# Binder edits against a Vibrio EAL domain-containing protein

Target sequence: MMSITQLLGCISKQLDGQYIAHYKQLTLRSVFQPIYQKDLSIIGLEALVRISNQDGQMIRPDQFFQSNTIPVKDQINVERLSRLIHISNFGQSKFSNKKLFLNVLPKASEMLAKDMSYSNLLKQAIIEADLRREQIVMELVELDASDENCLYKATKERMRPMNPRGGVVNV

Starting minibinder: VRYDMYETDDGVRIGPYYVVRDDDGRRYPRVAIQRKGDADDEAYARAMRRALPLFDRMKRELAAARAR

Computed backbone of the complex, before any changes:
């Protein structure tokens, strides 16, 4: 895993104010999709990474993170860098008082909890972005087909409570 | 957004839900994990471990429904 100094060294602020990350031959950028309530108000933005190689070709996030040929270390470092730039970019957006949804791959979830140095870096990024920790919502997601690579997919969310017998564990 | 969330004793909310994409109308499962106040990283890790089997269950149930 990269150290804190190495992670920060990958991140730069462009002239347009956008934060990006460079990792090996990859460039990482943020895009955001709104998440709506029933009344069509925006509850928050979901952050999605866009990955491009040195030739400017887009690499689909599902192909990158589900690859059997890309070292797991590289997948984790890209995920970590992505979260950092998403936080910084969201904090300067006009939706910075709303929630920020950050994706966590199921396979990476345990490593997120065990790395105290990265957890502290994440907390610092939230503070520096002038955000509250409760604005951050981590989501377990399954990366799916390339449709996430369209310019945007406005997601109209229809919340249905899980049936207590069917899925919610009350602890 | 209305979640049917469980909150742990150490201040982490776990909320299963679905999103619907406008282009295909399909439901995609999500489990949101959100800190409340000063819940620490270990509380977060415990919540994440509880959320994983729930997420897997949601995926299986949705796949079974689509196969019909």
């Amino acid at each position: 895993m990269m150290s804190i100094t190495q992670l920060l060294g990958c991140i730069s602020k462009q002239l347009d104010g956008q934060y990006i990350a460079h990792y090996k031959q990859l460039t990482l950028r943020s895009v955001f999709q709104p998440i709506y309530q029933k009344d069509l108000s925006i509850i928050g933005l979901e952050a999605l990474v866009r990955i491009s190689n040195q030739d400017g070709q887009m690499i689909r996030p599902d192909q990158f993170f589900q690859s059997n040929t890309i070292p797991v270390k590289d997948q984790i470092n890209v995920e970590r860098l992505s979260r950092l730039i998403h936080i910084s970019n969201f904090g300067q957006s006009k939706f910075s008082n709303k929630k920020l949804f950050l994706n966590v791959l199921p396979k990476a979830s345990e490593m997120l909890a065990k790395d105290m140095s990265y957890s502290n870096l994440l907390k610092q990024a939230i503070i520096e972005a002038d955000l509250r920790r409760e604005q951050i919502v981590m989501e377990l997601v399954e990366l799916d087909a390339s449709d996430e690579n369209c310019l945007y997919k406005a997601t109209k969310e229809r919340m249905r409570p899980m049936n207590p017998r069917g899925g919610v564990v009350n602890v | 957004v209305r979640y049917d969330m469980y909150e742990t004793d150490d201040g982490v909310r776990i909320g299963p839900y679905y999103v619907v994409r406008d282009d295909d109308g399909r439901r995609y499962p999500r489990v949101a994990i959100q800190r409340k106040g000063d819940a620490d990283d270990e509380a977060y890790a415990r919540a994440m471990r509880r959320a994983l089997p729930l997420f897997d269950r949601m995926k299986r149930e949705l796949a079974a429904a689509r196969a019909r």

All structures and binding effects here came from computation, not measurement.

## Strand 3 and the target's charged residues

The first mutant changed the binder's Y to R at position 6, R to M at 35 and L to Y at 54. Its predicted effect was negative. Binder R35 had rested against the like-charged target R133, while the other two positions lacked steady contacts. The mutant could not be placed reliably, leaving unexplained why removing that apparent repulsion brought no net gain.

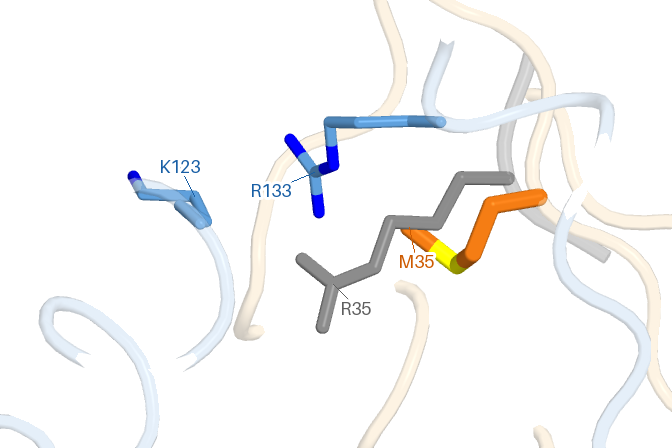
R to M at position 35 near target K123 and R133, with the old side chain gray, the new one orange and target residues blue. Here and below, any dashes link polar atoms that lie close in one sampled model; only those that persist from model to model count as bonds in the text.

Changing R to W at position 30 and Q to I at 34 had a strongly negative predicted effect. Binder R30 had formed salt bridges with target E46 and E139, and Q34 had lain against target V137. No dependable complex emerged, possibly because tryptophan cannot pair its charge with the glutamates, having none.

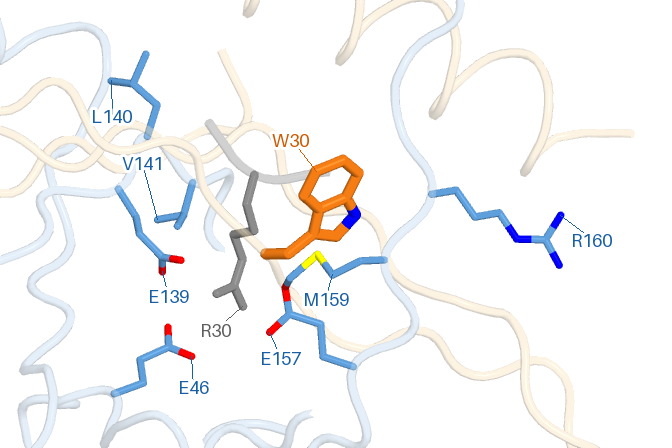
R to W at position 30, overlaid on the parent's pose near target E46, E139 and V141.

## Strand 2, the loops and nearby positions

The predicted effect was positive for G to H at position 15, V to P at 20 and R to S at 21, and this mutant became the parent sequence. Binder position 21 traded a salt bridge with target D147 for a glancing contact with target S146, while H15 and P20 made no steady contact. The binder shifted, bringing its R13 near the like-charged target K99. These contacts did not explain the gain.

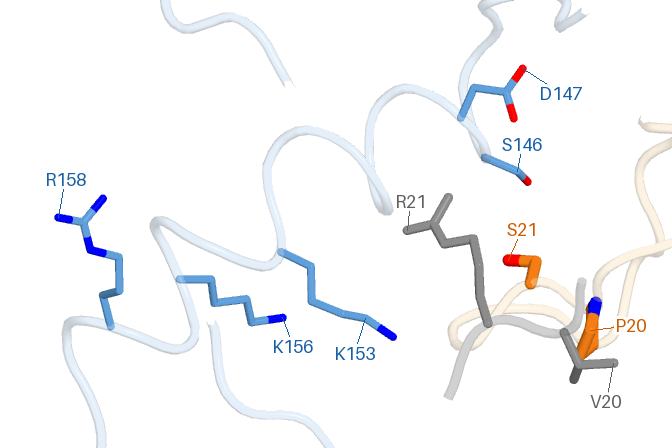
R to S at position 21 and V to P at 20, with target S146, D147 and R158.

D to S at position 40 with K to R at 59 gave a positive predicted effect, and both were kept. Loop position 40 had no steady contact before or after. On the helix, R59 lay against target E142, where lysine had formed a salt bridge, so the source of the benefit was unclear.

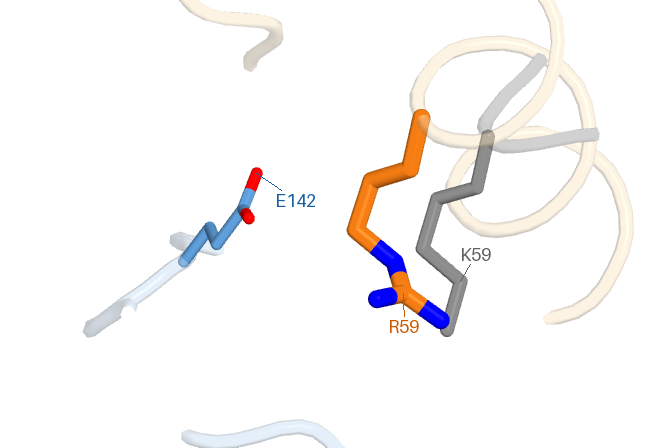
K to R at position 59, beside target E142.

The mutant with D to S at position 22 and Y to L at 28 had a positive predicted effect and replaced the parent sequence. Binder S22 gained a hydrogen bond to target D147, and position 28 moved its contact from that aspartate to target D144. Binder S21 also bonded to D144, and binder D23 met target S146. Exchanging a negative charge for a hydroxyl plausibly suited this acidic stretch, although neither edit was isolated.

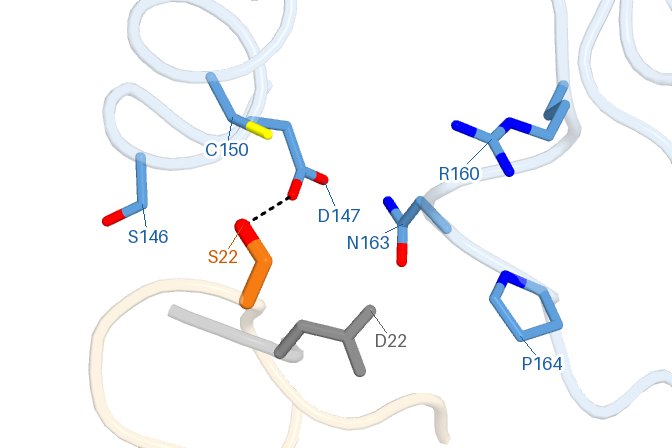
D to S at position 22, near target S146 and D147.

For A to G at position 32 and P to A at 53, the predicted effect was positive, and both were carried forward. Binder A32 had leaned on target E139, whereas glycine only grazed target residues 137 to 139. Binder R26 gained a salt bridge to target E142 and binder I33 settled against target M138, while binder D23 and Y44 lost contacts. Position 53 had no steady contact, but removing proline may have steadied the helix.

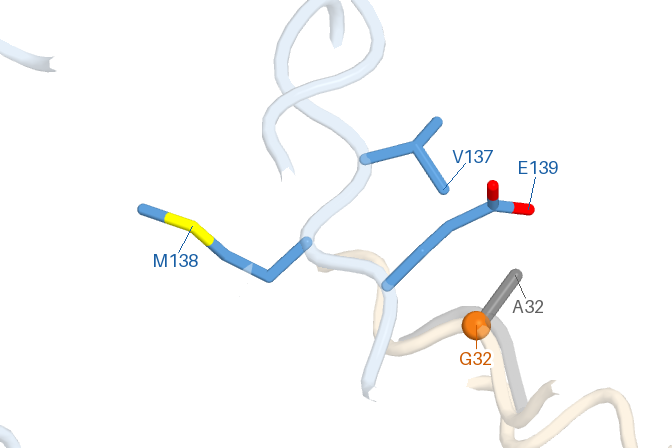
A to G at position 32, opposite target V137, M138 and E139.

## The paired strands and the adjoining helix

Q to R at position 34, K to L at 36 and Y to F at 44 together had a roughly neutral predicted effect and were not kept. Binder R34 retained the hydrogen bond to the target's E134 backbone but approached the positive target K99. Binder F44 fitted more closely against target M138, and L36 made no steady contact. Charge repulsion and loss of the binder's R26 salt bridge may have offset the added packing.

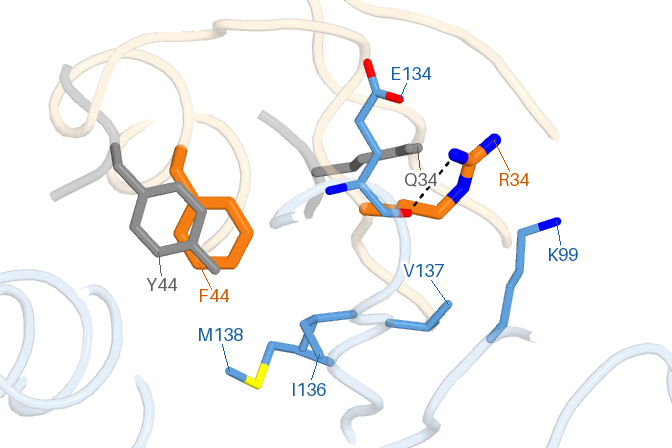
Q to R at position 34 and Y to F at 44, with target K99, E134 and M138.

A strongly negative predicted effect followed D to K at position 23, L to M at 28 and I to N at 33. Binder positions 23 and 28 had sat by target D144. Binder I33 had paired its backbone with target M138 and set its side chain against M138 and L140. Polar asparagine probably suited that hydrophobic patch poorly, but the mutant's placement was too uncertain to tell.

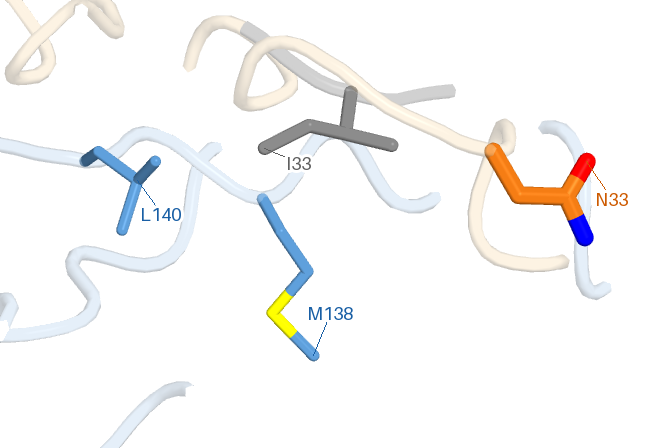
I to N at position 33, overlaid on the parent's pose beside target M138 and L140.

Combining D to H at position 23, R to K at 30 and F to M at 55 produced a large negative predicted effect. Binder K30 kept the salt bridges to target E46 and E139, and H23 only brushed target D144. Binder M55 still met target P106, L140 and V141 but no longer E142. The binder's R26 bridge and V31 packing were lost, though its M48 and L52 reached target L140. Conserving the charge at position 30 was therefore not enough in this combination.

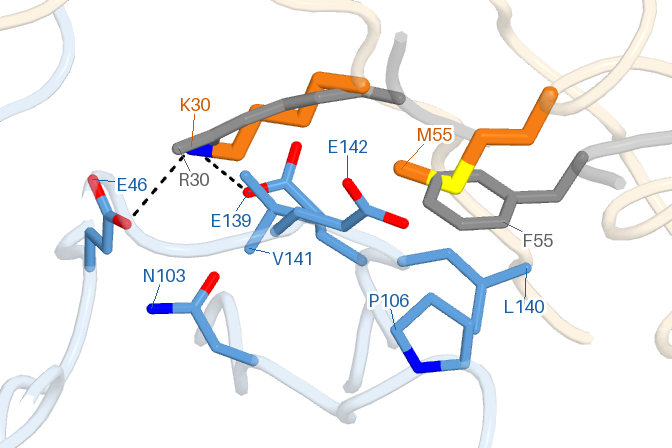
R to K at position 30 and F to M at 55, with target E46, P106, E139 and L140.

With R to Y at position 13, L to S at 28 and Q to E at 34, the predicted effect was negative. The contacts looked attractive: binder R13 no longer opposed target K99, E34 formed a salt bridge with that lysine, and S28 hydrogen-bonded to target D144. Losing the leucine's packing and the binder's R26 bridge may have outweighed these gains.

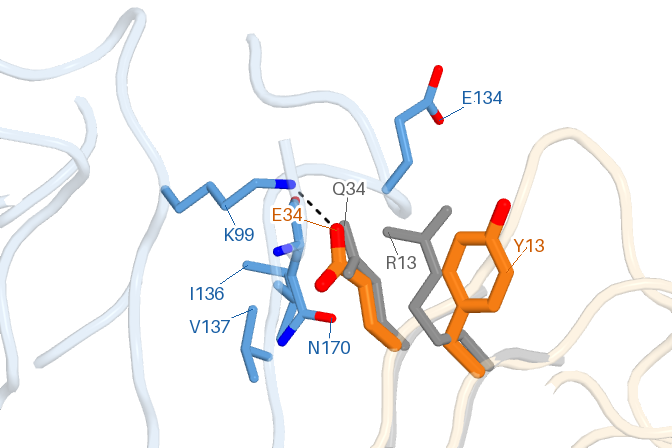
Q to E at position 34 and R to Y at 13, near target K99 and V137.

I to V at position 33 plus Q to R at 34 was strongly negative in predicted effect. No trustworthy arrangement of the complex was found. Valine offers less side chain to target M138 and L140, and arginine had earlier approached target K99, so together they may have unsettled the strand pairing.

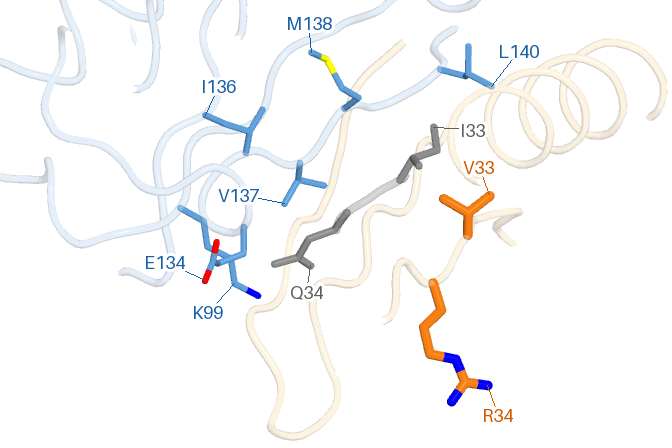
I to V at position 33 and Q to R at 34, overlaid on the parent's pose near target K99, M138 and L140.

The mutant carrying I to F at position 33, D to V at 41 and F to I at 55 had a strongly negative predicted effect. It removed the binder's D41 salt bridge with target R133 and reshaped two side chains that had met target L140. Its position on the target was unresolved, and no single edit could be blamed.

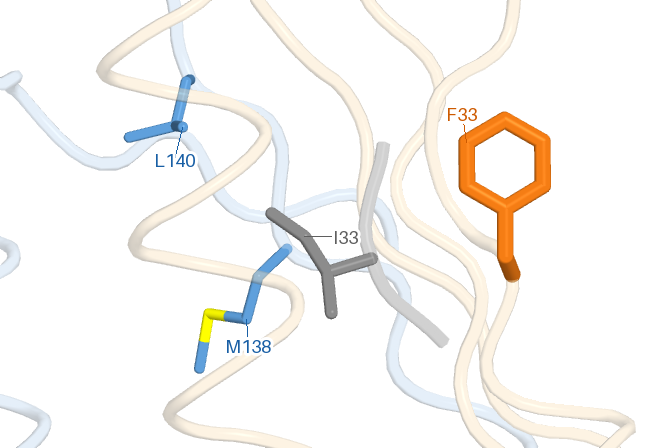
I to F at position 33, overlaid on the parent's pose beside target M138 and L140.

For Y to R at position 17 and F to N at 55, the predicted effect was strongly negative. Binder Y17 had hydrogen-bonded to target E139, and F55 had covered target P106 and L140 through E142. A small amide would probably cover that largely nonpolar surface poorly, though no reliable complex was available to confirm it.

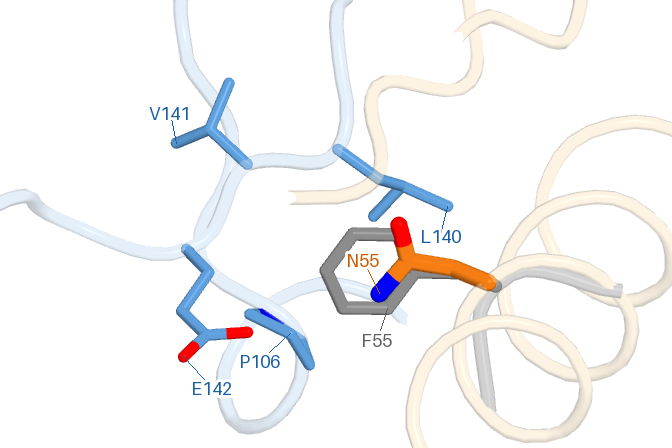
F to N at position 55, overlaid on the parent's pose by target P106, L140 and V141.

Pairing I to V at position 33 with A to G at 51 had a negative predicted effect. Binder V33 kept the backbone bond to target M138 but lost the side-chain packing, and the binder's R26 bridge disappeared. Position 51 skimmed target L140 either way, although glycine may have loosened the helix.

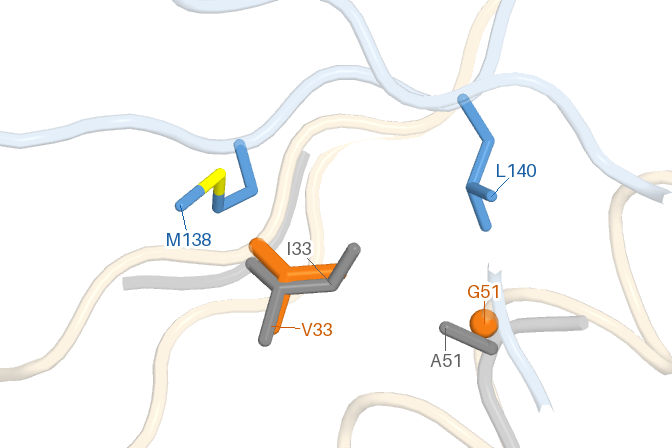
I to V at position 33 and A to G at 51, with target M138 and L140.

D to R at position 23 with I to V at 33 was about neutral in predicted effect, so the parent sequence stayed. Valine again kept only the backbone bond. Binder R23 lay against target A145, ending the aspartate's like-charge approach to target D144. That relief may have compensated for the lost packing.

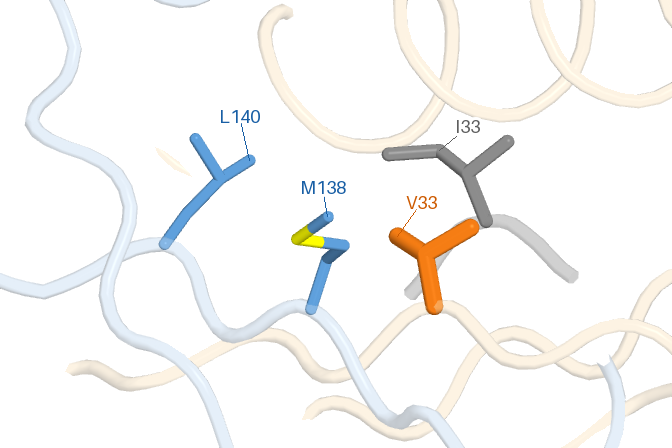
I to V at position 33, beside target M138 and L140.

The predicted effect of R to G at position 30 and A to L at 45 was strongly negative. Binder L45 made fuller contact with target A113, but G30 lost the salt bridges to target E46 and E139, and the binder's R26 bridge also went. Leaving those acidic residues unpaired was a likely cost.

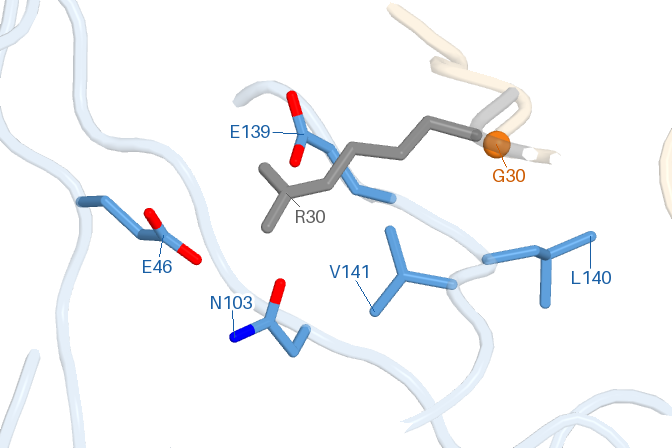
R to G at position 30, with target E46, E139 and V141.

## The target's acidic loop and the surface around P106

P to A at position 16, L to Y at 28 and D to E at 56 gave a negative predicted effect. Binder Y28 kept contact with target D144, E56 just reached target P106, and A16 had no steady partner. However, the binder shifted and lost both its R26 bridge and its I33 packing, which may account for the decline.

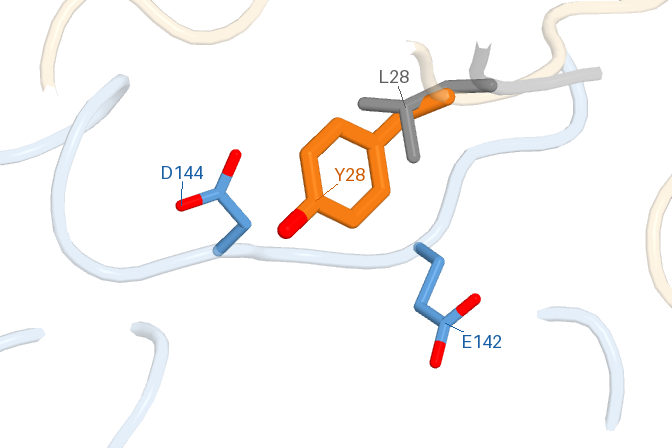
L to Y at position 28, near target E142 and D144.

Changing D to Y at position 41, A to V at 51 and L to H at 52 had a large negative predicted effect. The edits removed the acidic partner of target R133, added bulk near target L140 and replaced the leucine against target P106 with a more polar ring. Any could have contributed, as the binding geometry remained uncertain.

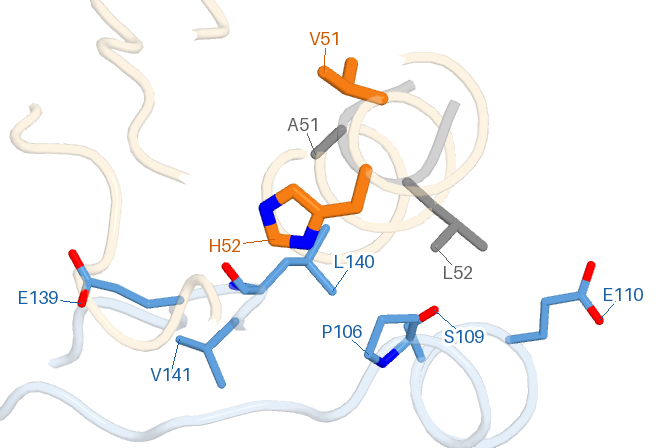
L to H at position 52 and A to V at 51, overlaid on the parent's pose near target P106 and L140.

For R to L at position 35, Y to R at 44 and F to Q at 55, the predicted effect was strongly negative. These binder positions had respectively touched target R133, grazed M138 and covered the patch around P106 and L140. The mutant had no dependable placement, perhaps because polar side chains now faced hydrophobic surfaces.

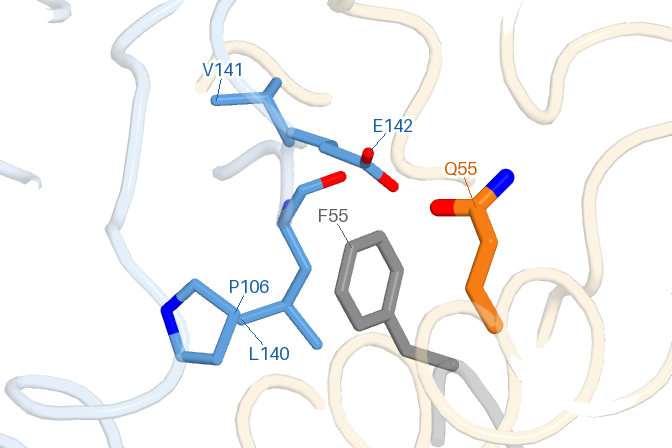
F to Q at position 55, overlaid on the parent's pose by target P106, L140 and V141.

## The interface as a whole

The best design was the parent sequence established by A to G at position 32 and P to A at 53. It also carried the edits giving H15, P20, S21, S22, L28, S40 and R59, and its predicted binding was far better than that of the start.

Final design: VRYDMYETDDGVRIHPYYVPSSDDGRRLPRVGIQRKGDASDEAYARAMRRALALFDRMRRELAAARAR

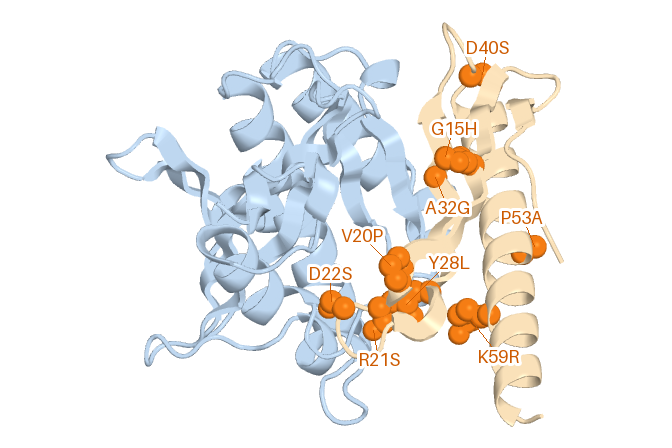
The final complex, with the target pale blue, the binder pale orange and side chains that differ from the start as orange spheres.

The predictions favored a binder strand whose V31 and I33 paired backbones with target L140 and M138 and added hydrophobic packing. They also favored an aromatic F55 and an aliphatic L52 over target P106. Around this core, binder R30 met target E46 and E139, binder Y17 hydrogen-bonded to E139, and a neutral binder Q34 bonded to the target's E134 backbone. Binder D41 and R26 formed salt bridges with target R133 and E142, respectively. Beside target D144, the preferred binder had small polar residues at 21 and 22 and leucine at 28.

The predictions disfavored mutants that replaced R30 or F55, even conservatively, or put a polar or aromatic residue at 33, where valine was tolerated in only one combination. A new salt bridge did not guarantee a predicted gain. Because every mutant combined edits, these preferences for individual positions remain inferences.